# Designing a nanobody against a WXG100 protein

The target was a WXG100 family type VII secretion target from Corynebacterium sp. 13CS0277. The site comprised two helical stretches and the loop between them.

Target sequence: MKLDHSLQITSTTTELHRIAHEIGTQLWCDVKRLQHGRLPEDGDTLNELHAKWQEANAMLRDLGREARADGASVEDISDTIANAPIS

Starting nanobody: QVQLVESGGGLVQAGGSLRLSCAASGFTSRITIIAWYRQAPGKEREWVAAILSLFGIIKYADSVKGRFTISRDNAKNTVYLQMNSLKPEDTAVYYCYVNSSRHYWGQGTQVTVSA

Co-folded model of the target and the binder:
């Protein structure tokens, strides 16, 4: 796989990991509030994170498509995503 | 105008079943949580079940796990609570709750479970 595709896929995947962690943290807090009879936070933060999540996923799909058009295998793309740093 | 309208409450014998409905309308912001709460006379309101709707995650209070099922029909903007194996301690006013940019509550529907 070309270096530019590898770097772009890695960077976008690391961004997806960061967003997923923030979403998970917010959802966990909301579940704890529900369990203790409290109300969740209003939905503005979670809605914003969800929009960023959707945008990053769309970007990753487009990058994968571009890499495949340039001859990358599905396995190369999958491995690059799996090996992306969490932070 | 935001409206939440519950229906499906009533009187049922222990061991019976009911299905509650909550029809939602007038929301301009994306819904992040849909839940059912209940309040028995002289008790604090308690959470029963929720859909964390952005990812479809479903959670239940321990007291209702295995007996109650929350579900949603997006085409009808309606959420359901299927209540099976009802017990007298399930007697309460059941409230639909929605979280988006604000907290929204329905008017409640009475569920009474006789021994």
């Amino acid at each position: 796989m070309k270096l530019d595709h590898s770097l772009q896929i890695t960077s976008t995947t690391t961004e997806l990991h960061r967003i997923a962690h923030e979403i998970g943290t917010q959802l966990w807090c909301d579940v704890k509030r529900l369990q203790h009879g409290r109300l969740p936070e209003d939905g503005d933060t979670l809605n914003e994170l969800h929009a960023k999540w959707q945008e990053a996923n769309a970007m990753l799909r487009d990058l994968g498509r571009e890499a495949r058009a340039d001859g990358a295998s599905v396995e190369d793309i999958s491995d690059t995503i799996a090996n992306a740093p969490i932070s | 105008q935001v409206q939440l309208v519950e229906s499906g409450g009533g009187l049922v014998q222990a061991g019976g079943s009911l299905r509650l409905s909550c029809a939602a309308s007038g929301f301009t912001s994306r819904i992040t949580i849909i839940a059912w709460y209940r309040q028995a006379p002289g008790k604090e309101r308690e959470w029963v079940a929720a859909i964390l709707s952005l990812f479809g995650i479903i959670k239940y209070a321990d007291s209702v796990k295995g007996r109650f099922t929350i579900s949603r029909d997006n085409a009808k903007n309606t959420v359901y609570l299927q209540m099976n194996s009802l017990k007298p301690e399930d007697t309460a006013v059941y409230y639909c709750y929605v979280n988006s940019s604000r907290h929204y509550w329905g008017q409640g529907t009475q569920v009474t479970v006789s021994a």

Numbering runs sequentially along each chain, without an antibody scheme. All structures and binding effects here were model predictions, and experiments might show otherwise.

Each candidate added mutations to the best nanobody so far, called the reference, and was compared with it. The first reference was the starting design, which had no reliable pose.

## CDR2 and the helical face

Candidate 1 carried p.Leu52Phe and p.Leu54Val and was predicted to bind more tightly. A defined pose emerged, with binder Phe52 against target Leu27, Asp30, Val31 and Leu34, and binder Val54 against target Ile23, Leu46 and His50. Burying these largely nonpolar surfaces plausibly helped, although neither mutation was tested alone. This became the reference.

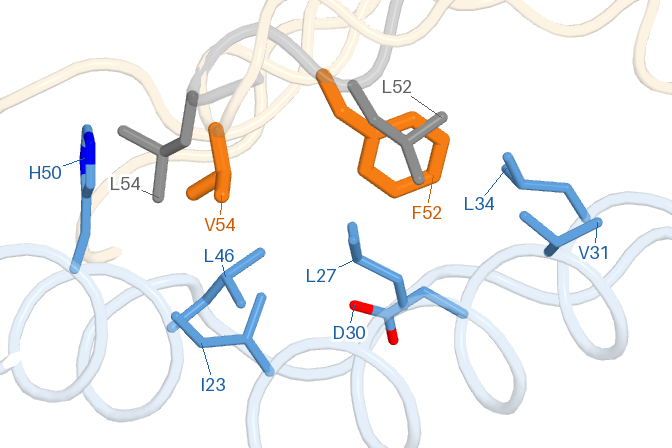
The p.Leu52Phe and p.Leu54Val mutations (old side chains gray, new ones orange), with target residues in blue, including Ile23, Leu27, Val31 and His50. Throughout, dashed lines are the polar contacts of just the one model drawn; the text follows the consensus of the predictions, so the two can differ.

Candidate 2, with p.Phe52Leu and p.Ile58Thr, was predicted to bind more weakly. It had no dependable pose. Binder Ile58 had made no steady contact, so losing the ring against target Leu27 and Leu34 was the likelier cause.

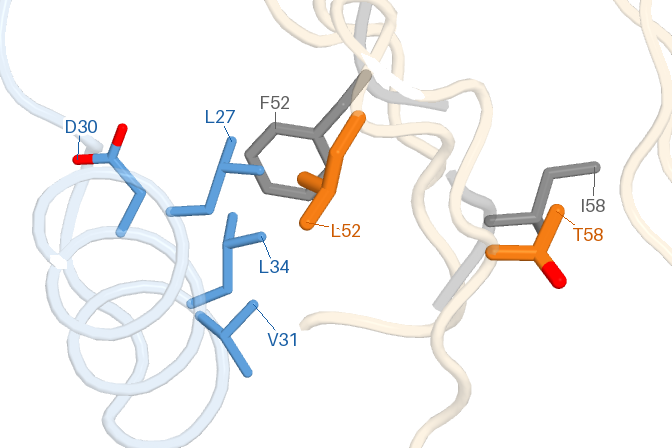
The p.Phe52Leu and p.Ile58Thr mutations, with target Leu27, Asp30, Val31 and Leu34.

For candidate 3, p.Ile33Met and p.Val54Phe left predicted binding about unchanged. Binder Met33 kept target Pro40 and added Leu34, while binder Phe54 exchanged target Leu46 for Trp53. Elsewhere, binder Arg30 gained a hydrogen bond to target His50, but binder Tyr37 lost its bond to the target Arg38 backbone, and binder Phe55 left target Trp53. Gains and losses apparently cancelled, and the reference stayed.

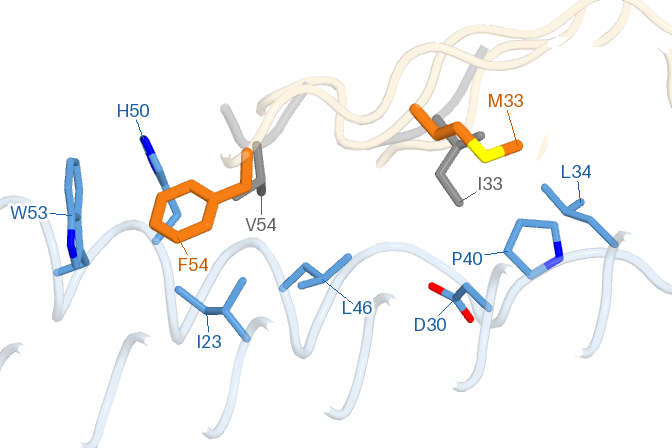
The p.Val54Phe and p.Ile33Met mutations, with target Ile23, Leu34, Pro40, His50 and Trp53.

With p.Arg30Tyr and p.Val54Gln, candidate 4 was predicted to bind more weakly. Its placement was uncertain. Binder Arg30 had hydrogen-bonded to target Asn47 through its backbone, which tyrosine could also do, so suspicion fell more on polar glutamine beside target Ile23 and Leu46.

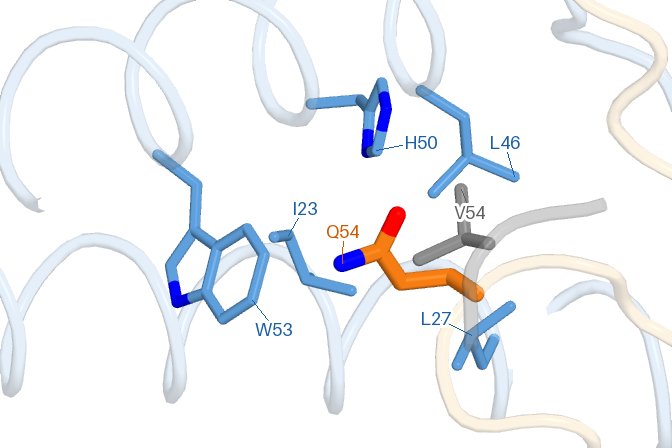
The p.Val54Gln mutation, with target Ile23, Leu46 and His50.

Candidate 5 combined p.Phe52Gln with p.Val54Phe and was predicted to bind much more weakly. No convincing pose remained. Because binder Phe54 had been tolerated in candidate 3, the likelier problem was an amide replacing the ring on the target's hydrophobic patch.

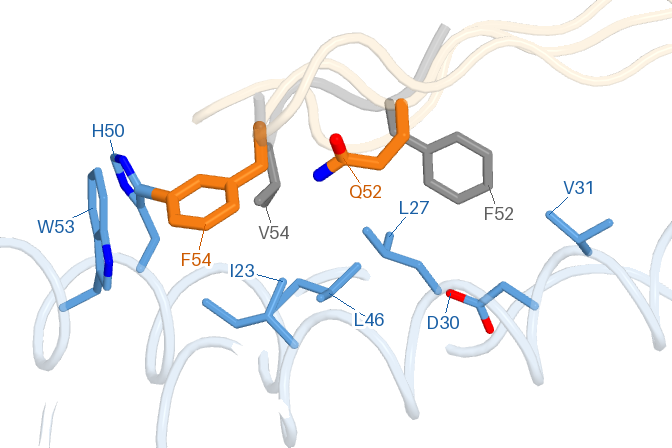
The p.Val54Phe and p.Phe52Gln mutations, with target Ile23, Leu27, Val31 and His50.

## CDR3 and the target loop

Candidate 6 introduced p.Tyr97Arg and p.Ser100Pro and was predicted to bind more weakly. The model could not place it securely. Binder Tyr97 had rested on target Leu39 and Pro40, a poor setting for a charge. Binder Ser100 had shared a backbone hydrogen bond with target Gly43, which proline, rigid and lacking an amide hydrogen, could disrupt. Either mutation might have been responsible.

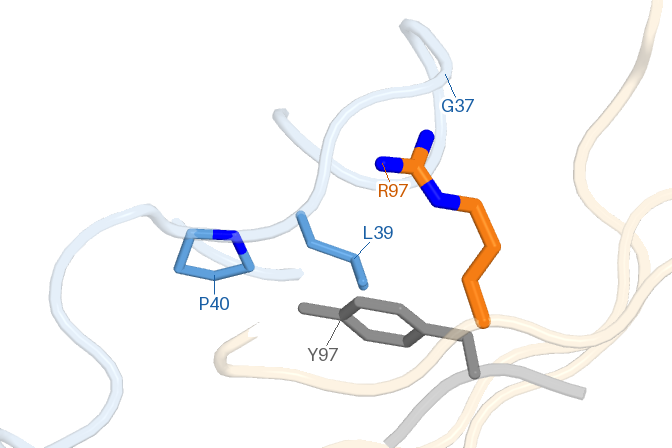
The p.Tyr97Arg mutation, with target Gly37, Leu39 and Pro40.

## The helical face and its edges

The mutations p.Phe52Leu and p.Phe55Trp gave candidate 7, predicted to bind much more weakly. The pose became unreliable. Binder Phe52 had covered the target Leu27 patch and binder Phe55 had touched target Ile23 and Trp53, so the result could have reflected either altered contact.

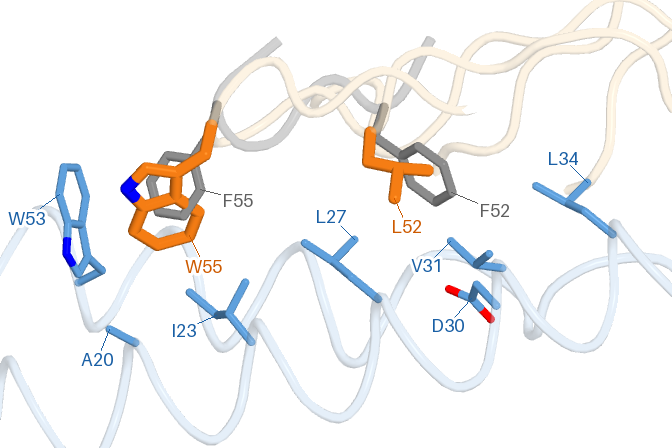
The p.Phe52Leu and p.Phe55Trp mutations, with target Ile23, Leu27, Leu34 and Trp53.

Candidate 8 paired p.Arg30Lys with p.Phe55Trp and was predicted to bind more tightly. Binder Lys30 preserved the contacts with target Asn47. Binder Trp55 retained target Ile23 and Trp53 and extended to Ala20 and Leu27, although binder Asn99 lost a hydrogen bond to the target Gly43 backbone. The broader indole ring probably supplied the gain, which also pointed to p.Phe52Leu as the liability in candidate 7. Both mutations entered the reference.

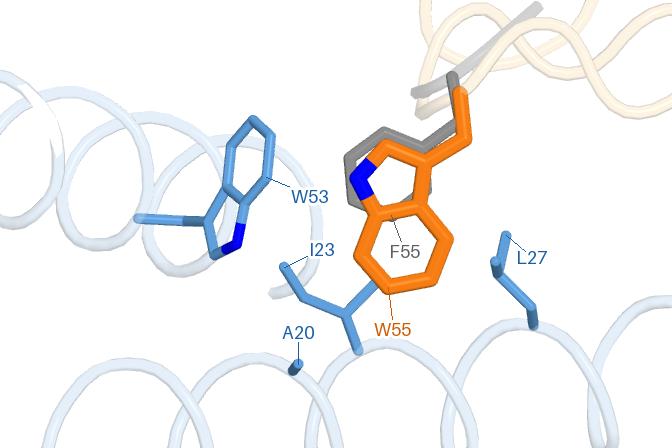
The p.Phe55Trp mutation, with target Ala20, Ile23, Leu27 and Trp53.

Candidate 9, bearing p.Lys30Glu and p.Phe52Ile, was predicted to bind much more weakly. It lacked a settled pose. Branched isoleucine presumably could not reproduce the ring's flat coverage of the target helix, and glutamate also brought negative charge toward an acidic region of the target.

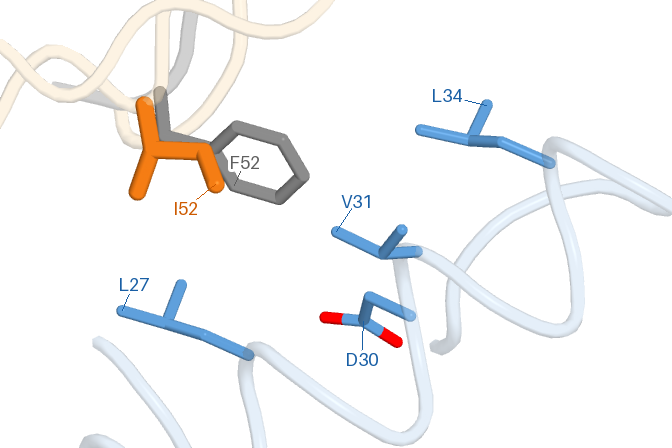
The p.Phe52Ile mutation, with target Leu27, Asp30, Val31 and Leu34.

## The acidic loop

In candidate 10, p.Ser100Ala and p.Ser101His made essentially no difference to predicted binding. Binder Ala100 kept the backbone bond with target Gly43, suggesting that the serine hydroxyl was dispensable. Binder His101, like the serine before it, only grazed target Asp42 and Asp44. Neither mutation was kept.

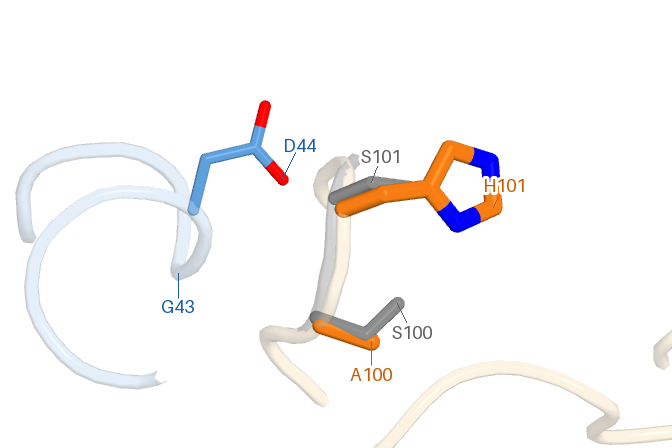
The p.Ser100Ala and p.Ser101His mutations, with target Gly43 and Asp44.

Candidate 11 carried p.Thr32Arg and p.Asn99Glu and was predicted to bind more weakly. Binder Thr32 had packed against target Gly43 and Leu46; arginine formed a salt bridge with target Asp30 and hydrogen bonds to the loop backbone. However, binder Glu99 lost asparagine's bond to the target Glu41 backbone and sat near the like charge of target Asp42. Binder Ser100 also lost its bond to target Gly43, and binder Trp55 left target Leu27. Repulsion and these losses seemingly outweighed the new contacts.

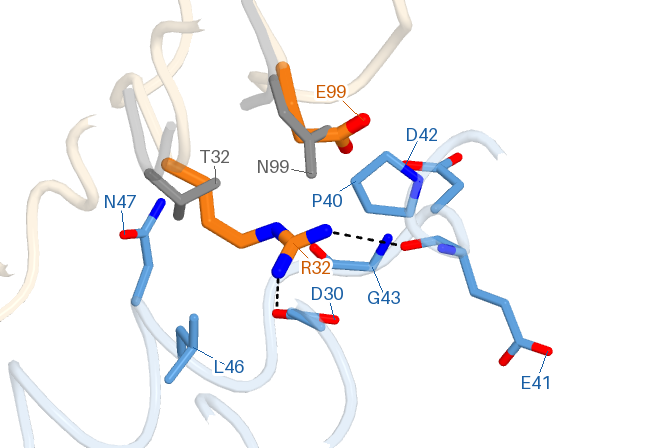
The p.Thr32Arg and p.Asn99Glu mutations, with target Asp30, Glu41, Asp42 and Gly43.

## Across the helices and loop

Candidate 12, with p.Ser53Leu and p.Ile57Trp, was predicted to bind more tightly. Binder Ile57 had only brushed target Leu27, whereas tryptophan lay against target Leu27, Trp28 and Val31. Binder position 53 made no steady contact before or after, so the added hydrophobic coverage was the likelier benefit, despite binder Tyr97 leaving target Leu39. This became the reference.

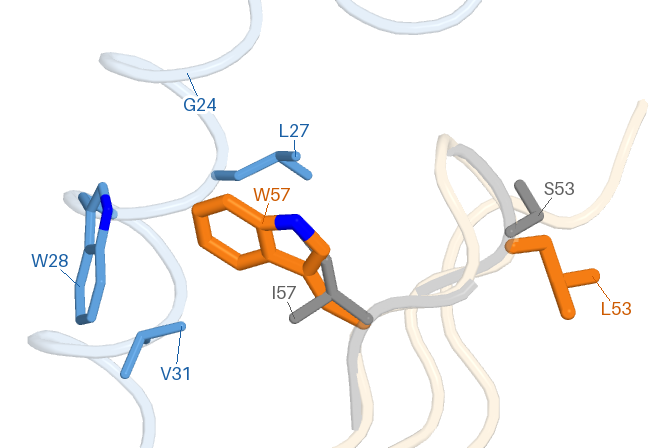
The p.Ile57Trp and p.Ser53Leu mutations, with target Leu27, Trp28 and Val31.

With p.Trp57Met and p.Ser101Lys, candidate 13 was predicted to bind much more weakly. Binder Met57 retained only target Leu27, giving up Trp28 and Val31. Binder Lys101 reached target Asp44, while binder Asn99 lost touch with target Asp42. Flexible methionine appeared a poor substitute for the broad ring.

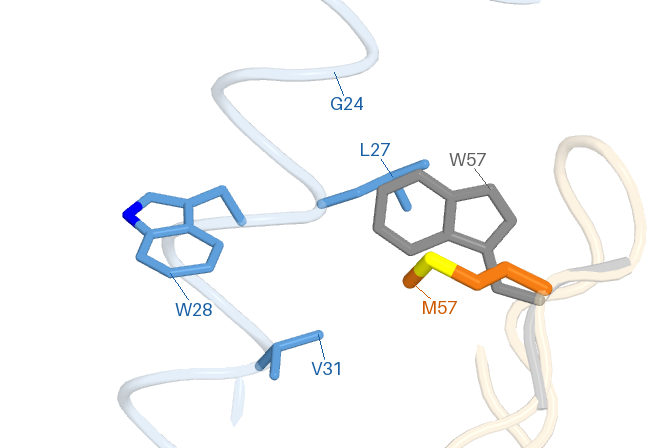
The p.Trp57Met mutation, with target Leu27, Trp28 and Val31.

Candidate 14 introduced p.Val54Phe and p.Trp55Phe and was predicted to bind much more weakly. Binder Phe54 traded target Leu46 for Ile23 and Trp53. Binder Phe55 no longer reached target Gly24 or Leu27, and binder Trp57 lost target Val31. Given the earlier tolerance of Phe54, the smaller ring at 55 was the stronger suspect.

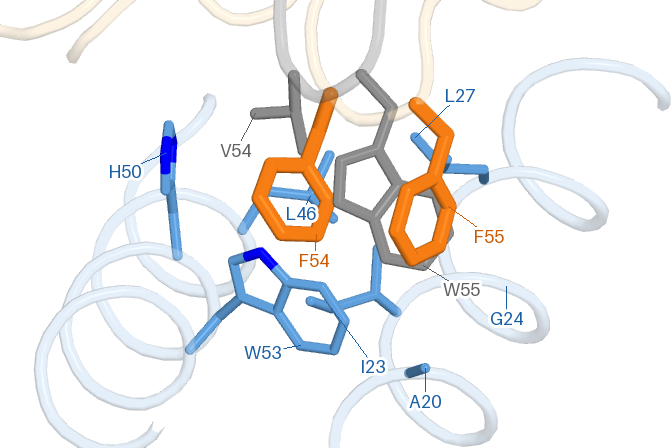
The p.Trp55Phe and p.Val54Phe mutations, with target Ile23, Gly24, Leu27 and Trp53.

For candidate 15, p.Trp55Ile and p.His103Trp led to much weaker predicted binding. No trustworthy pose was found. Isoleucine was probably too small to span the target from Ala20 to Trp53, though enlarging binder His103 against target Leu39 might also have hurt.

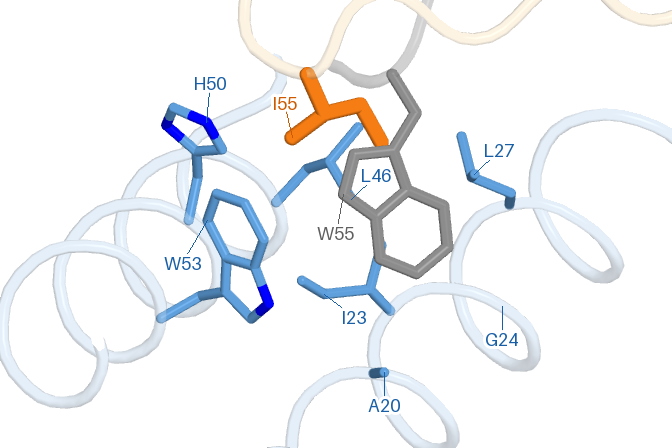
The p.Trp55Ile mutation, with target Ala20, Ile23, Leu27 and Trp53.

Candidate 16 combined p.Ala50Phe and p.Asn99Phe and was predicted to bind much more weakly. Its position was unresolved. Binder Ala50 had lain just within reach of target Leu34, perhaps leaving no room for a ring. At binder position 99, phenylalanine removed the polar amide that had faced target Glu41 and Asp42.

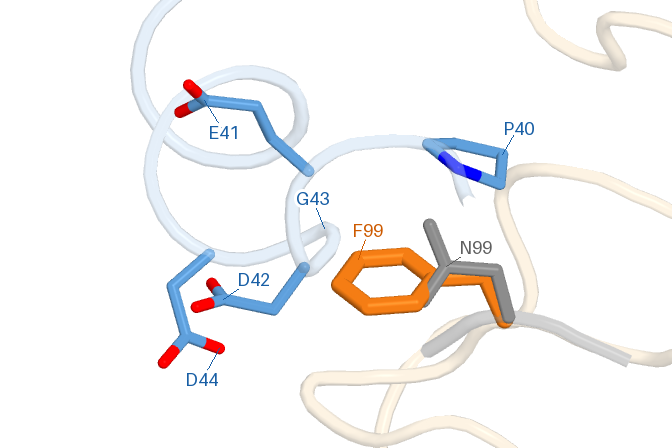
The p.Asn99Phe variant laid onto the earlier design's pose, with target Glu41, Asp42 and Gly43.

Candidate 17, carrying p.Phe52Arg and p.Ser100Asn, was predicted to bind much more weakly. It too lacked a credible pose. Arginine might have paired with target Asp30, but its charge probably suited the surrounding Leu27, Val31 and Leu34 poorly. The effect of binder Asn100 on the bond with target Gly43 was unknown.

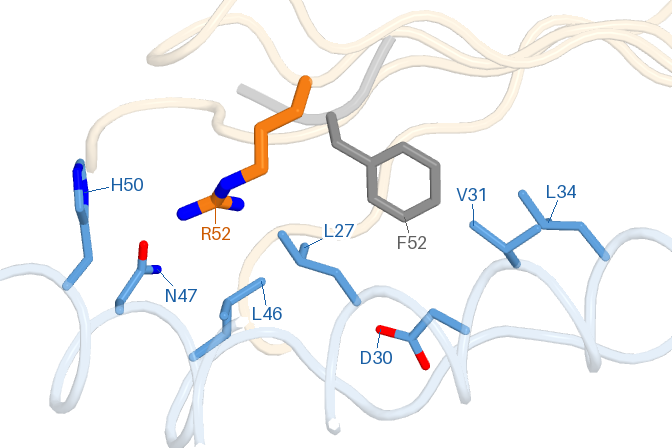
The p.Phe52Arg variant laid onto the earlier design's pose, with target Leu27, Asp30, Val31 and Leu34.

## The assembled interface

Candidate 12 was the best overall and was predicted to bind much more tightly than the start, with moderate confidence in its interface. It carried p.Arg30Lys, p.Leu52Phe, p.Ser53Leu, p.Leu54Val, p.Phe55Trp and p.Ile57Trp.

Final nanobody: QVQLVESGGGLVQAGGSLRLSCAASGFTSKITIIAWYRQAPGKEREWVAAIFLVWGWIKYADSVKGRFTISRDNAKNTVYLQMNSLKPEDTAVYYCYVNSSRHYWGQGTQVTVSA

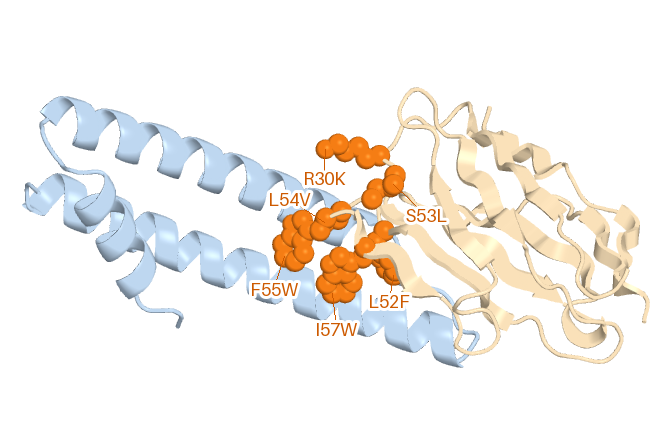
The final complex, with the target pale blue, the binder pale orange and side chains differing from the start as orange spheres.

The predictions favored broad aromatic coverage of the target helix around Leu27: binder Phe52 toward target Val31 and Leu34, binder Trp55 toward target Ile23 and Trp53, and binder Trp57 toward target Trp28. A nonpolar residue such as valine suited binder position 54, beside target Leu46 and His50. Because mutations came in pairs, these assignments remained inferences.

Around the loop, the models favored hydrogen bonds from binder Asn99 to the target Glu41 backbone, binder Tyr37 to the target Arg38 backbone, and the backbones of binder positions 100 and 30 to target Gly43 and Asn47, respectively. Binder Ile33, Tyr97, His103 and Trp105 covered target Leu39 and Pro40. The predictions argued against smaller or polar replacements for the CDR2 rings, negative charge or a bulky ring at binder position 99, and, less firmly, proline at binder position 100.